Nanobody mutations against a Verrucomicrobiota cupin domain-containing protein

The target was a cupin domain-containing protein from a Verrucomicrobiota bacterium, possibly a single domain of it.

Target sequence: MPDITIKNLDEMERYAGSFQHGQQFFFAGKSLGLCTLGMNAIRMPPHWDHYPEHDHAADNEEELYIPLEGSGTLHAEGHTYPMQRGFLIRVGAATKRKIVPGPEGMTLLVLSNRPDSG

Starting nanobody, numbered sequentially along the chain: QVQLQESGGGLVQPGGSLRLSCAASGSISGGYAMGWYRQAPGKQREPVAISNSYGSIRYAEPVKGRFTISRDNAQNKVYLQMNSLKPEDTAVYYCWLRFRHLVLESWGQGTQVTVSS

Predicted structure:
Amino acid sequence: MPDITIKNLDEMERYAGSFQHGQQFFFAGKSLGLCTLGMNAIRMPPHWDHYPEHDHAADNEEELYIPLEGSGTLHAEGHTYPMQRGFLIRVGAATKRKIVPGPEGMTLLVLSNRPDSG
Amino acid sequence: QVQLQESGGGLVQPGGSLRLSCAASGSISGGYAMGWYRQAPGKQREPVAISNSYGSIRYAEPVKGRFTISRDNAQNKVYLQMNSLKPEDTAVYYCWLRFRHLVLESWGQGTQVTVSS
């Protein structure tokens, strides 16, 4: 059998803790057996405003965001940027950011790797 | 849920050493960062030493060369070796954990470190 792993998002292990307002977090990289980069997904309900503003200055983690479904906005340092399918959004580790899903919610893929691995 | 249990704090004279330990238990899955923050009286909580989810380590400038973080990933533990302690290091030290990409932090209850003559 070829070394191929295929999973639908709903087949993936989810974070077992409680979330208010119905968001879901999927351990996508782990579920696929990825060993070279980190990848997870979050499904955010419409107009969900409980996604905290945060940065990664302490852990020096650059993040790549890829909207898969729906839309939202990225708020960073007084600026607002659209998030929608087809956009690839890189955020540096020190940049404070907040993500707000739009009227239909948003499913967002998040990727990262070891610093200086690119 | 993840629970964090610190140990190893106490009273020590300037120039002394302490070793803090933290064990994580509960639902631990995927990559995660662990580390130590501290809060001195009247000040904001600040990072001290962080081992990120890929194993890269960062120290706050005031502790570089004096403090060493280490991890036992098999047992989900993190340690902070604190050498050459100064009165300025007096604070409550908190263990911290964050899963990769999940904007939800877990905190221990804190352990007091007091550096005094």
């Amino acid at each position: 059998m070829p070394d191929i792993t295929i999973k639908n998002l709903d087949e993936m292990e989810r974070y077992a803790g409680s979330f208010q307002h119905g968001q879901q977090f999927f351990f996508a990289g782990k579920s696929l057996g990825l060993c070279t980069l980190g990848m997870n997904a979050i499904r955010m309900p419409p107009h969900w405003d409980h996604y905290p503003e945060h940065d990664h200055a302490a852990d020096n983690e650059e993040e790549l965001y890829i909207p898969l479904e729906g839309s939202g906005t990225l708020h960073a340092e007084g600026h607002t940027y659209p998030m929608q399918r087809g956009f690839l959004i890189r955020v540096g580790a020190a940049t404070k950011r907040k993500i707000v899903p739009g009227p239909e919610g948003m499913t967002l893929l998040v990727l990262s790797n070891r610093p200086d691995s690119g | 849920q993840v629970q964090l249990q610190e140990s190893g704090g106490g009273l020590v004279q300037p120039g002394g050493s302490l070793r803090l330990s933290c064990a994580a238990s509960g639902s631990i899955s995927g990559g995660y960062a662990m580390g130590w923050y501290r809060q001195a009286p009247g000040k904001q909580r600040e990072p001290v030493a962080i081992s990120n989810s890929y194993g890269s380590i960062r120290y706050a400038e005031p502790v570089k060369g004096r403090f060493t973080i280490s991890r036992d990933n098999a047992q989900n533990k993190v340690y902070l070796q604190m050498n050459s302690l100064k009165p300025e290091d007096t604070a409550v030290y908190y263990c911290w954990l964050r899963f990769r990409h999940l904007v939800l932090e877990s905190w221990g209850q804190g352990t007091q470190v007091t550096v005094s003559s």

All structures and outcomes here were predicted by computation, and none was tested experimentally.

The first step looked at p.Tyr54Phe in the binder's CDR2, and the predicted call was enhanced binding. Tyr54 had packed against target Gly38, Ser112, Asn113 and Arg114, hydrogen bonding to all but the arginine. Phe54 lost those bonds but kept the packing and added target Glu61, which binder Asn52 and Ser53 now also engaged. The ring apparently mattered more than its hydroxyl. This became the working design.

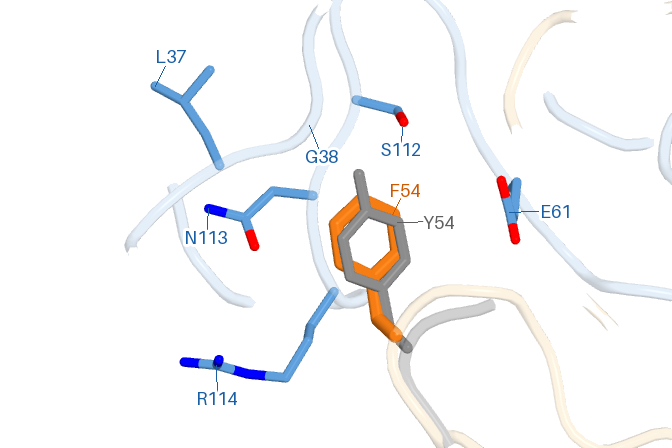
The p.Tyr54Phe site near target Gly38, Glu61 and Ser112 to Arg114, with the old side chain in gray, the new in orange and target residues in blue. Dashes in these pictures mark polar contacts in a single prediction; the discussion ignores those that don't recur across predictions.

Next door, p.Ser53Leu pushed predicted binding downward. Ser53 had hydrogen bonded to target Glu61 through both backbone and side chain, whereas Leu53 made only a backbone bond to target Ser117. Binder Asn52 and Ile50 also lost contacts around target Asp59. Binder Arg100 gained a salt bridge to target Glu61, but this seemed not to make up for losing the small polar anchor.

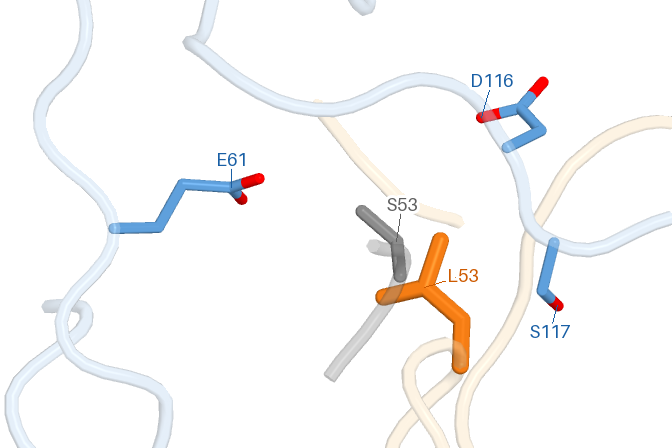
The p.Ser53Leu site with target Glu61, Asp116 and Ser117.

The predicted effect of p.Phe54Val/p.Arg100Pro, in CDR2 and CDR3, was strongly negative. The complex could not be placed reliably, so there were no new contacts to read. Valine removed the ring lying against target Ser112 to Arg114, and proline constrained the backbone where Arg100 had hydrogen bonded to target Asn40. Either could have been responsible.

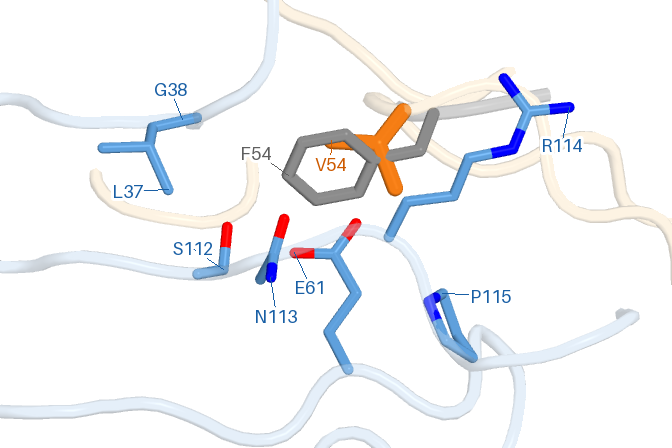
The p.Phe54Val site with target Gly38, Glu61 and Ser112 to Pro115.

With p.Phe99Lys in CDR3, the working design was roughly matched as a predicted binder. Phe99 had rested on target Tyr15, while Lys99 found no lasting partner. That aromatic contact seemed to contribute little, and Phe99 stayed.

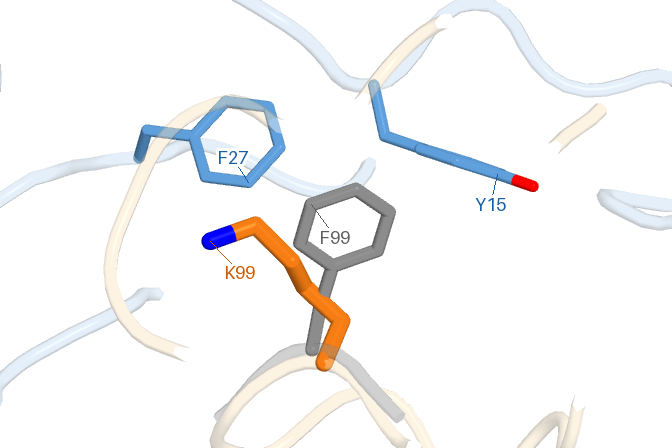
The p.Phe99Lys site with target Tyr15 and Phe27.

The pair p.Gly30Arg/p.Leu104Phe left the binder's modelled hold about as it was. In CDR1, Gly30 had grazed target Phe27 and Lys30, and Arg30 made no consistent contact. In CDR3, Leu104 had only brushed target Tyr15, whereas Phe104 packed against target Phe19, His21 and Pro52. Binder Ser29, however, lost its hydrogen bonds to target Glu13 and Lys30, so gain and loss may have cancelled. Neither mutation was kept.

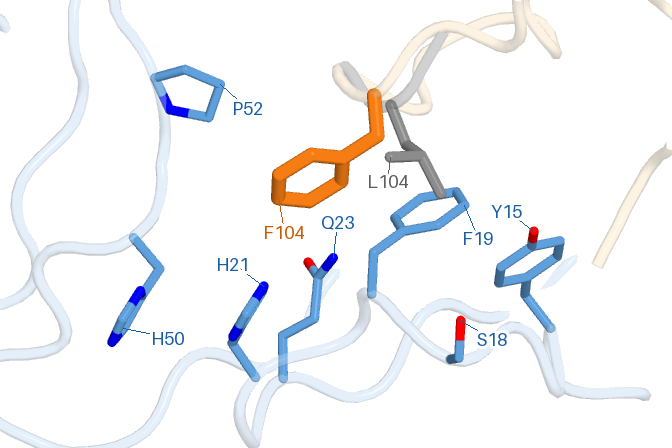
The p.Leu104Phe site with target Tyr15, Phe19, His21 and Pro52.

For p.Ser56Arg/p.Arg58Lys in CDR2, the predicted call was reduced binding. Binder position 56 only skimmed target Pro115, before and after. Lys58 preserved the hydrogen bond from Arg58 to the backbone of target Ala57 but no longer lay against target Asn60. The broader arginine head may have fitted better there, though the two mutations were not separated.

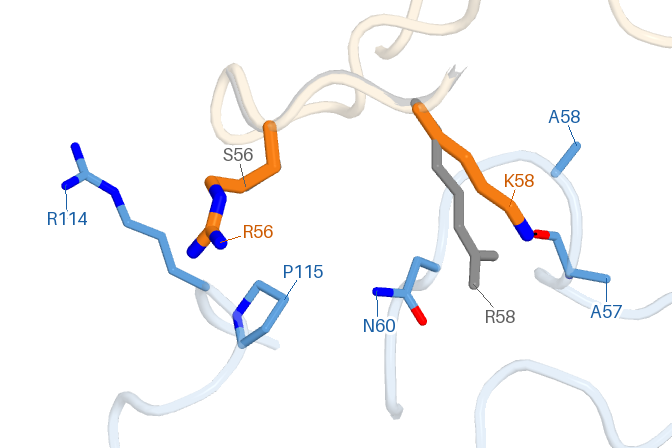
The p.Ser56Arg/p.Arg58Lys sites with target Ala57, Asn60 and Pro115.

In CDR3, p.Val103Pro moved predicted binding upward. Val103 had packed against target Tyr51, Pro52 and His54, and Pro103 kept these while also reaching target Phe19. A compact nonpolar ring plausibly suited this cluster of rings and may also have stiffened the loop. Pro103 joined Phe54 in the working design.

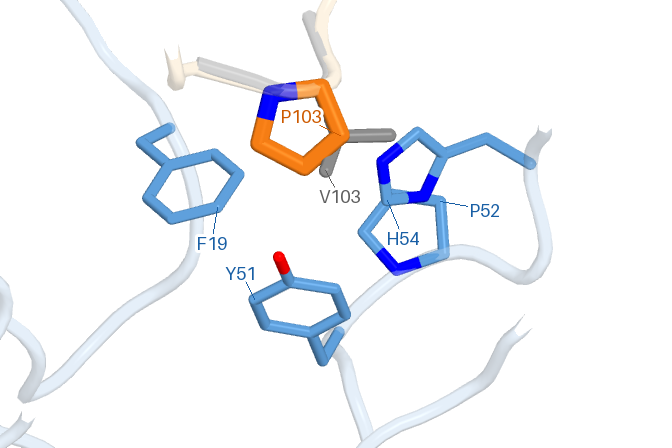
The p.Val103Pro site with target Phe19, Tyr51, Pro52 and His54.

The computed effect of p.Phe54Ser/p.Arg58Trp on binding was heavily negative. Of the broad surface that Phe54 had covered, Ser54 retained only target Arg114. Trp58 leaned on target Ala58, giving up the arginine's contacts with target Ala57 and Asn60, and binder Ile50 came away from target Ala58 and Asp59. New bonds from binder Arg100 to target Glu61 and Ser112 did not rescue the design. Much of CDR2's grip appeared to be gone, but neither mutation could be singled out.

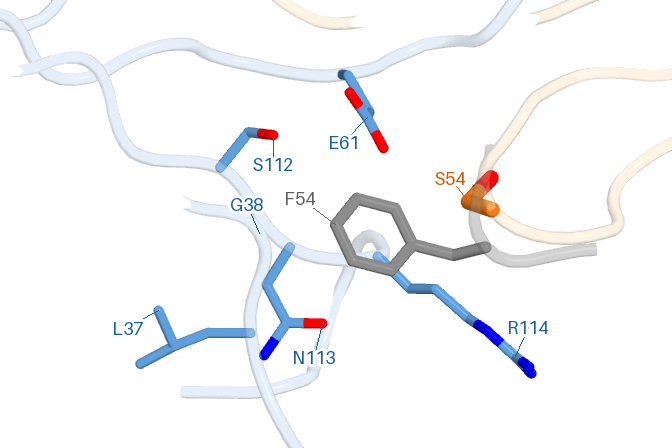
The p.Phe54Ser site with target Gly38, Glu61 and Ser112 to Arg114.

A design carrying p.Arg100Leu was predicted to bind about as well as the working design. Like the arginine, Leu100 packed on target Gly38 and hydrogen bonded through its backbone to target Asn40, suggesting that this CDR3 position did not need a charge. Binder His101 gained packing on target Ser112, while binder Asn52 and Ser53 lost some contacts with target Asp59 and Glu61. Arg100 was retained.

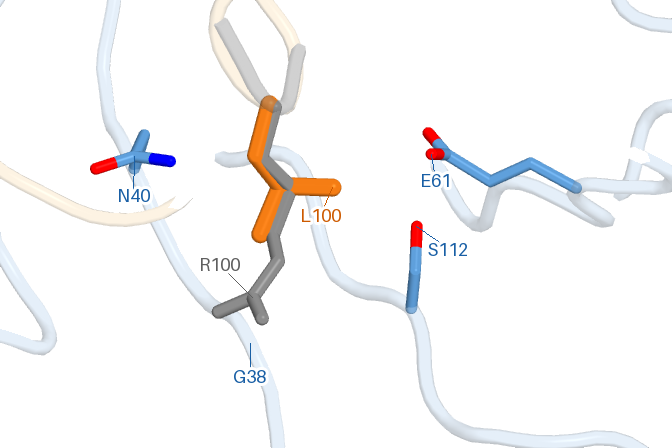
The p.Arg100Leu site with target Gly38, Asn40, Glu61 and Ser112.

In CDR2, p.Ile50Arg left the predicted hold much looser. Ile50 had packed against target Ala58 and Asp59. Arg50 touched only the alanine and formed no salt bridge with the aspartate, while binder Asn52 and Ser53 lost contacts with target Glu61. The site seemed to favor a snug nonpolar fit, despite the acid beside it.

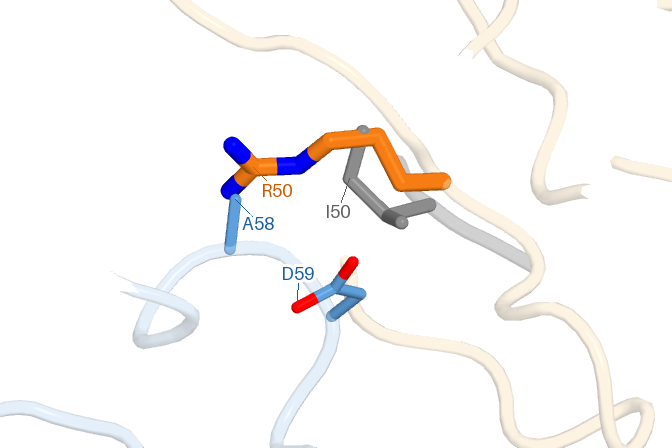
The p.Ile50Arg site with target Ala58 and Asp59.

The next step tried p.Pro103Lys, and the predicted call was sharply reduced binding. Lys103 kept the packing on target Tyr51, Pro52 and His54, and added hydrogen bonds to target His54 and His56 and a salt bridge to target Glu63. It lost target Phe19, however, and binder His101 lost target Gly38 and Glu63. Stripping water from a charge among these rings, and disturbing His101, may have cost more than the new bonds returned.

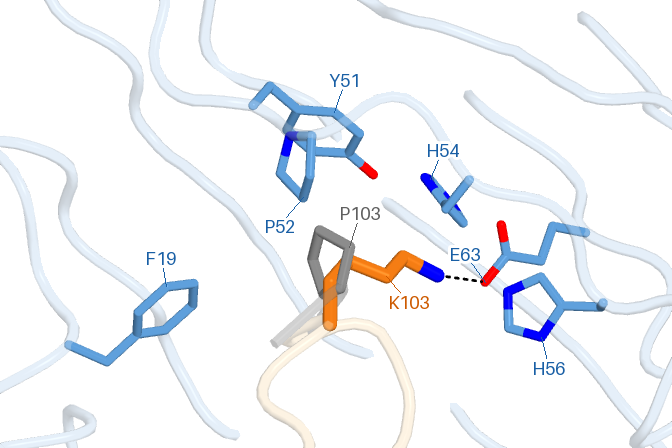
The p.Pro103Lys site with target Phe19, Tyr51, Pro52, His54, His56 and Glu63.

In CDR3, p.Arg98Asn lowered predicted binding. Arg98 had formed a salt bridge with target Asp59 and hydrogen bonds to target His56 and the backbone of target Asp55. The shorter, neutral Asn98 barely reached target His56, and CDR2 lost contacts with target Glu61. Both length and charge probably mattered at this acidic loop.

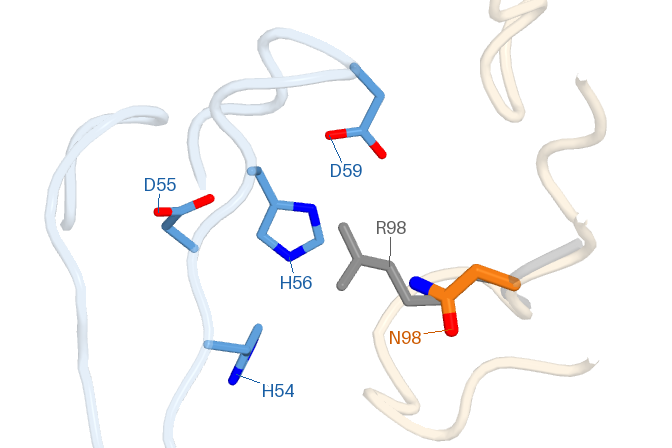
The p.Arg98Asn site with target His54, Asp55, His56 and Asp59.

The predicted effect of p.Ile50His/p.Leu102Phe was negative. His50, like Arg50 before it, kept target Ala58 and lost target Asp59. In CDR3, Phe102 met the same target residues as Leu102, namely Tyr15, Phe19 and Phe25, and binder Phe99 gained target Phe27. The contacts pointed toward position 50, but crowding by the larger Phe102 could not be excluded.

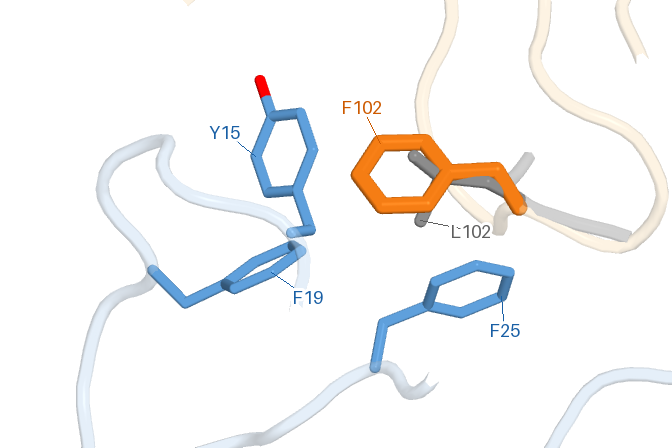
The p.Leu102Phe site with target Tyr15, Phe19 and Phe25.

With p.Leu102Met, the working design was about equalled in predicted binding. Met102 took the leucine's place against target Tyr15, Phe19 and Phe25, while binder Arg98 and Leu104 gained packing on target His56 and Pro52, respectively. This aromatic patch seemed to accept either aliphatic side chain, and Leu102 stayed.

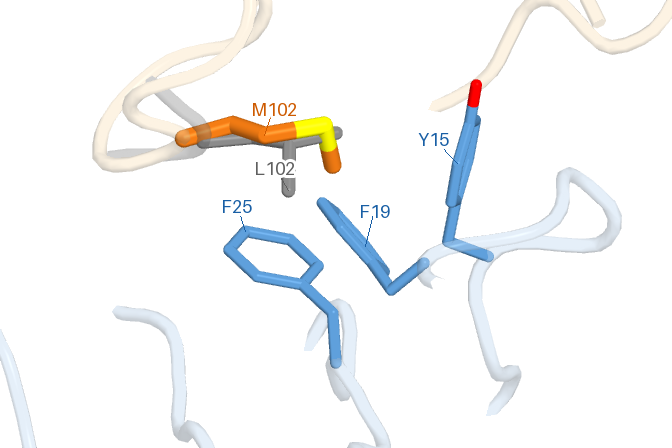
The p.Leu102Met site with target Tyr15, Phe19 and Phe25.

The pair p.Gly31Arg/p.Phe99Met left the modelled hold tighter. Position 31 in the binder's CDR1 had no persistent target contact as glycine or arginine. Met99 kept the contact Phe99 had made with target Tyr15 and extended to target Phe27. Its flexible chain may have bridged the two rings, but lysine had been tolerated there and an indirect effect of Arg31 remained possible. Both mutations entered the working design.

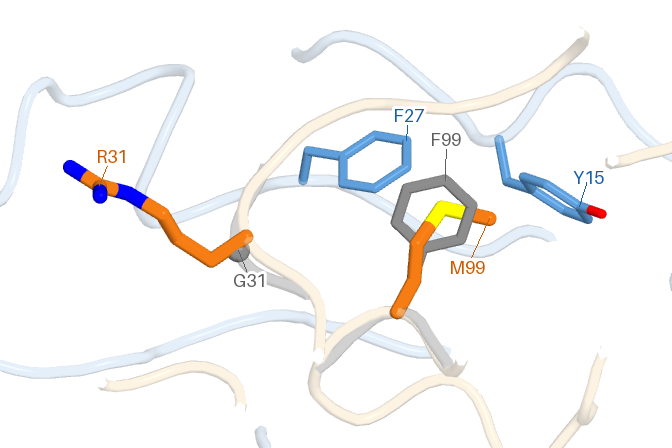
The p.Gly31Arg/p.Phe99Met sites with target Tyr15 and Phe27.

In CDR3, p.Leu104Pro made essentially no difference to predicted binding. Leu104 by then packed against target Phe19 and Pro52, and Pro104 did the same. Binder Gln1 gained a hydrogen bond to target Ser18, while binder Met99 lost target Phe27. Position 104 appeared tolerant, and the leucine was kept.

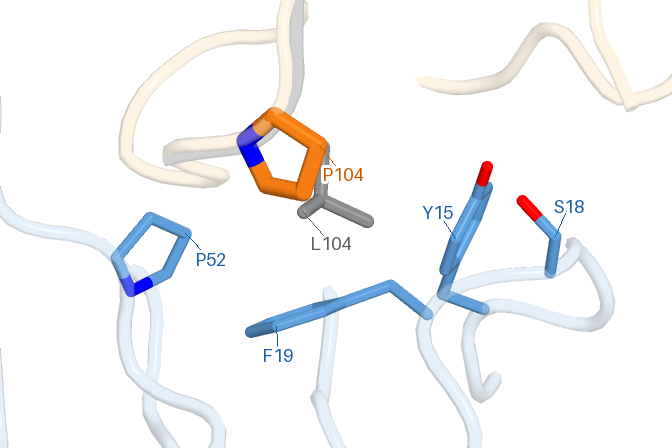
The p.Leu104Pro site with target Tyr15, Ser18, Phe19 and Pro52.

The best design overall carried p.Gly31Arg/p.Tyr54Phe/p.Phe99Met/p.Val103Pro. It was predicted to bind far better than the starting nanobody, and its interface was modelled with confidence.

Final nanobody sequence: QVQLQESGGGLVQPGGSLRLSCAASGSISGRYAMGWYRQAPGKQREPVAISNSFGSIRYAEPVKGRFTISRDNAQNKVYLQMNSLKPEDTAVYYCWLRMRHLPLESWGQGTQVTVSS

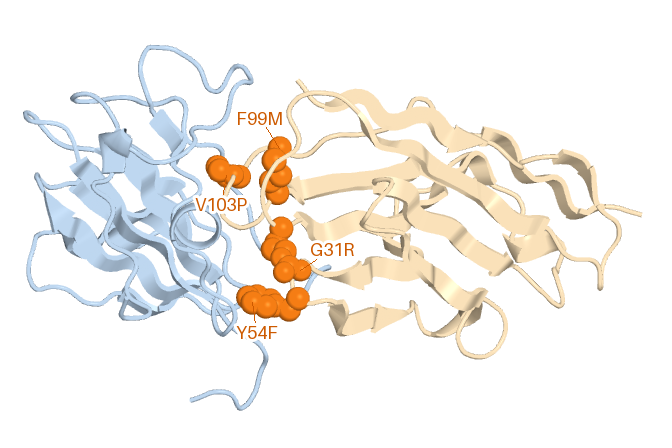
The whole final complex, with the target in pale blue, the binder in pale orange and side chains that differ from the start as orange spheres.

Overall, the predictions favored nonpolar CDR3 side chains against the target's aromatic surface: leucine or methionine at binder position 102 against target Tyr15, Phe19 and Phe25, and proline at binder position 103 against target Phe19 and Tyr51 to His54. Binder Met99 was favored together with Arg31. Binder His101 was never varied but looked central, lying among target Phe25, Gly38 to Asn40 and Val110 to Ser112. Binder Ser29, also unvaried, hydrogen bonded to target Glu13 and Lys30.

Along the target's acidic stretch from Asp55 to Glu61, the predictions favored binder Arg98 for its salt bridge, Ile50 for packing, the small polar Ser53 and, less certainly, Arg58. Beside target Ser112 to Arg114, they preferred phenylalanine to tyrosine at binder position 54. Binder positions 99 and 104 tolerated some variety, and position 100 accepted leucine. The changes to avoid were a long positive side chain at binder position 50 or 103, leucine at 53 and a short neutral residue at 98. Small residues at 54 and proline at 100 were also suspect, though seen only in paired mutations.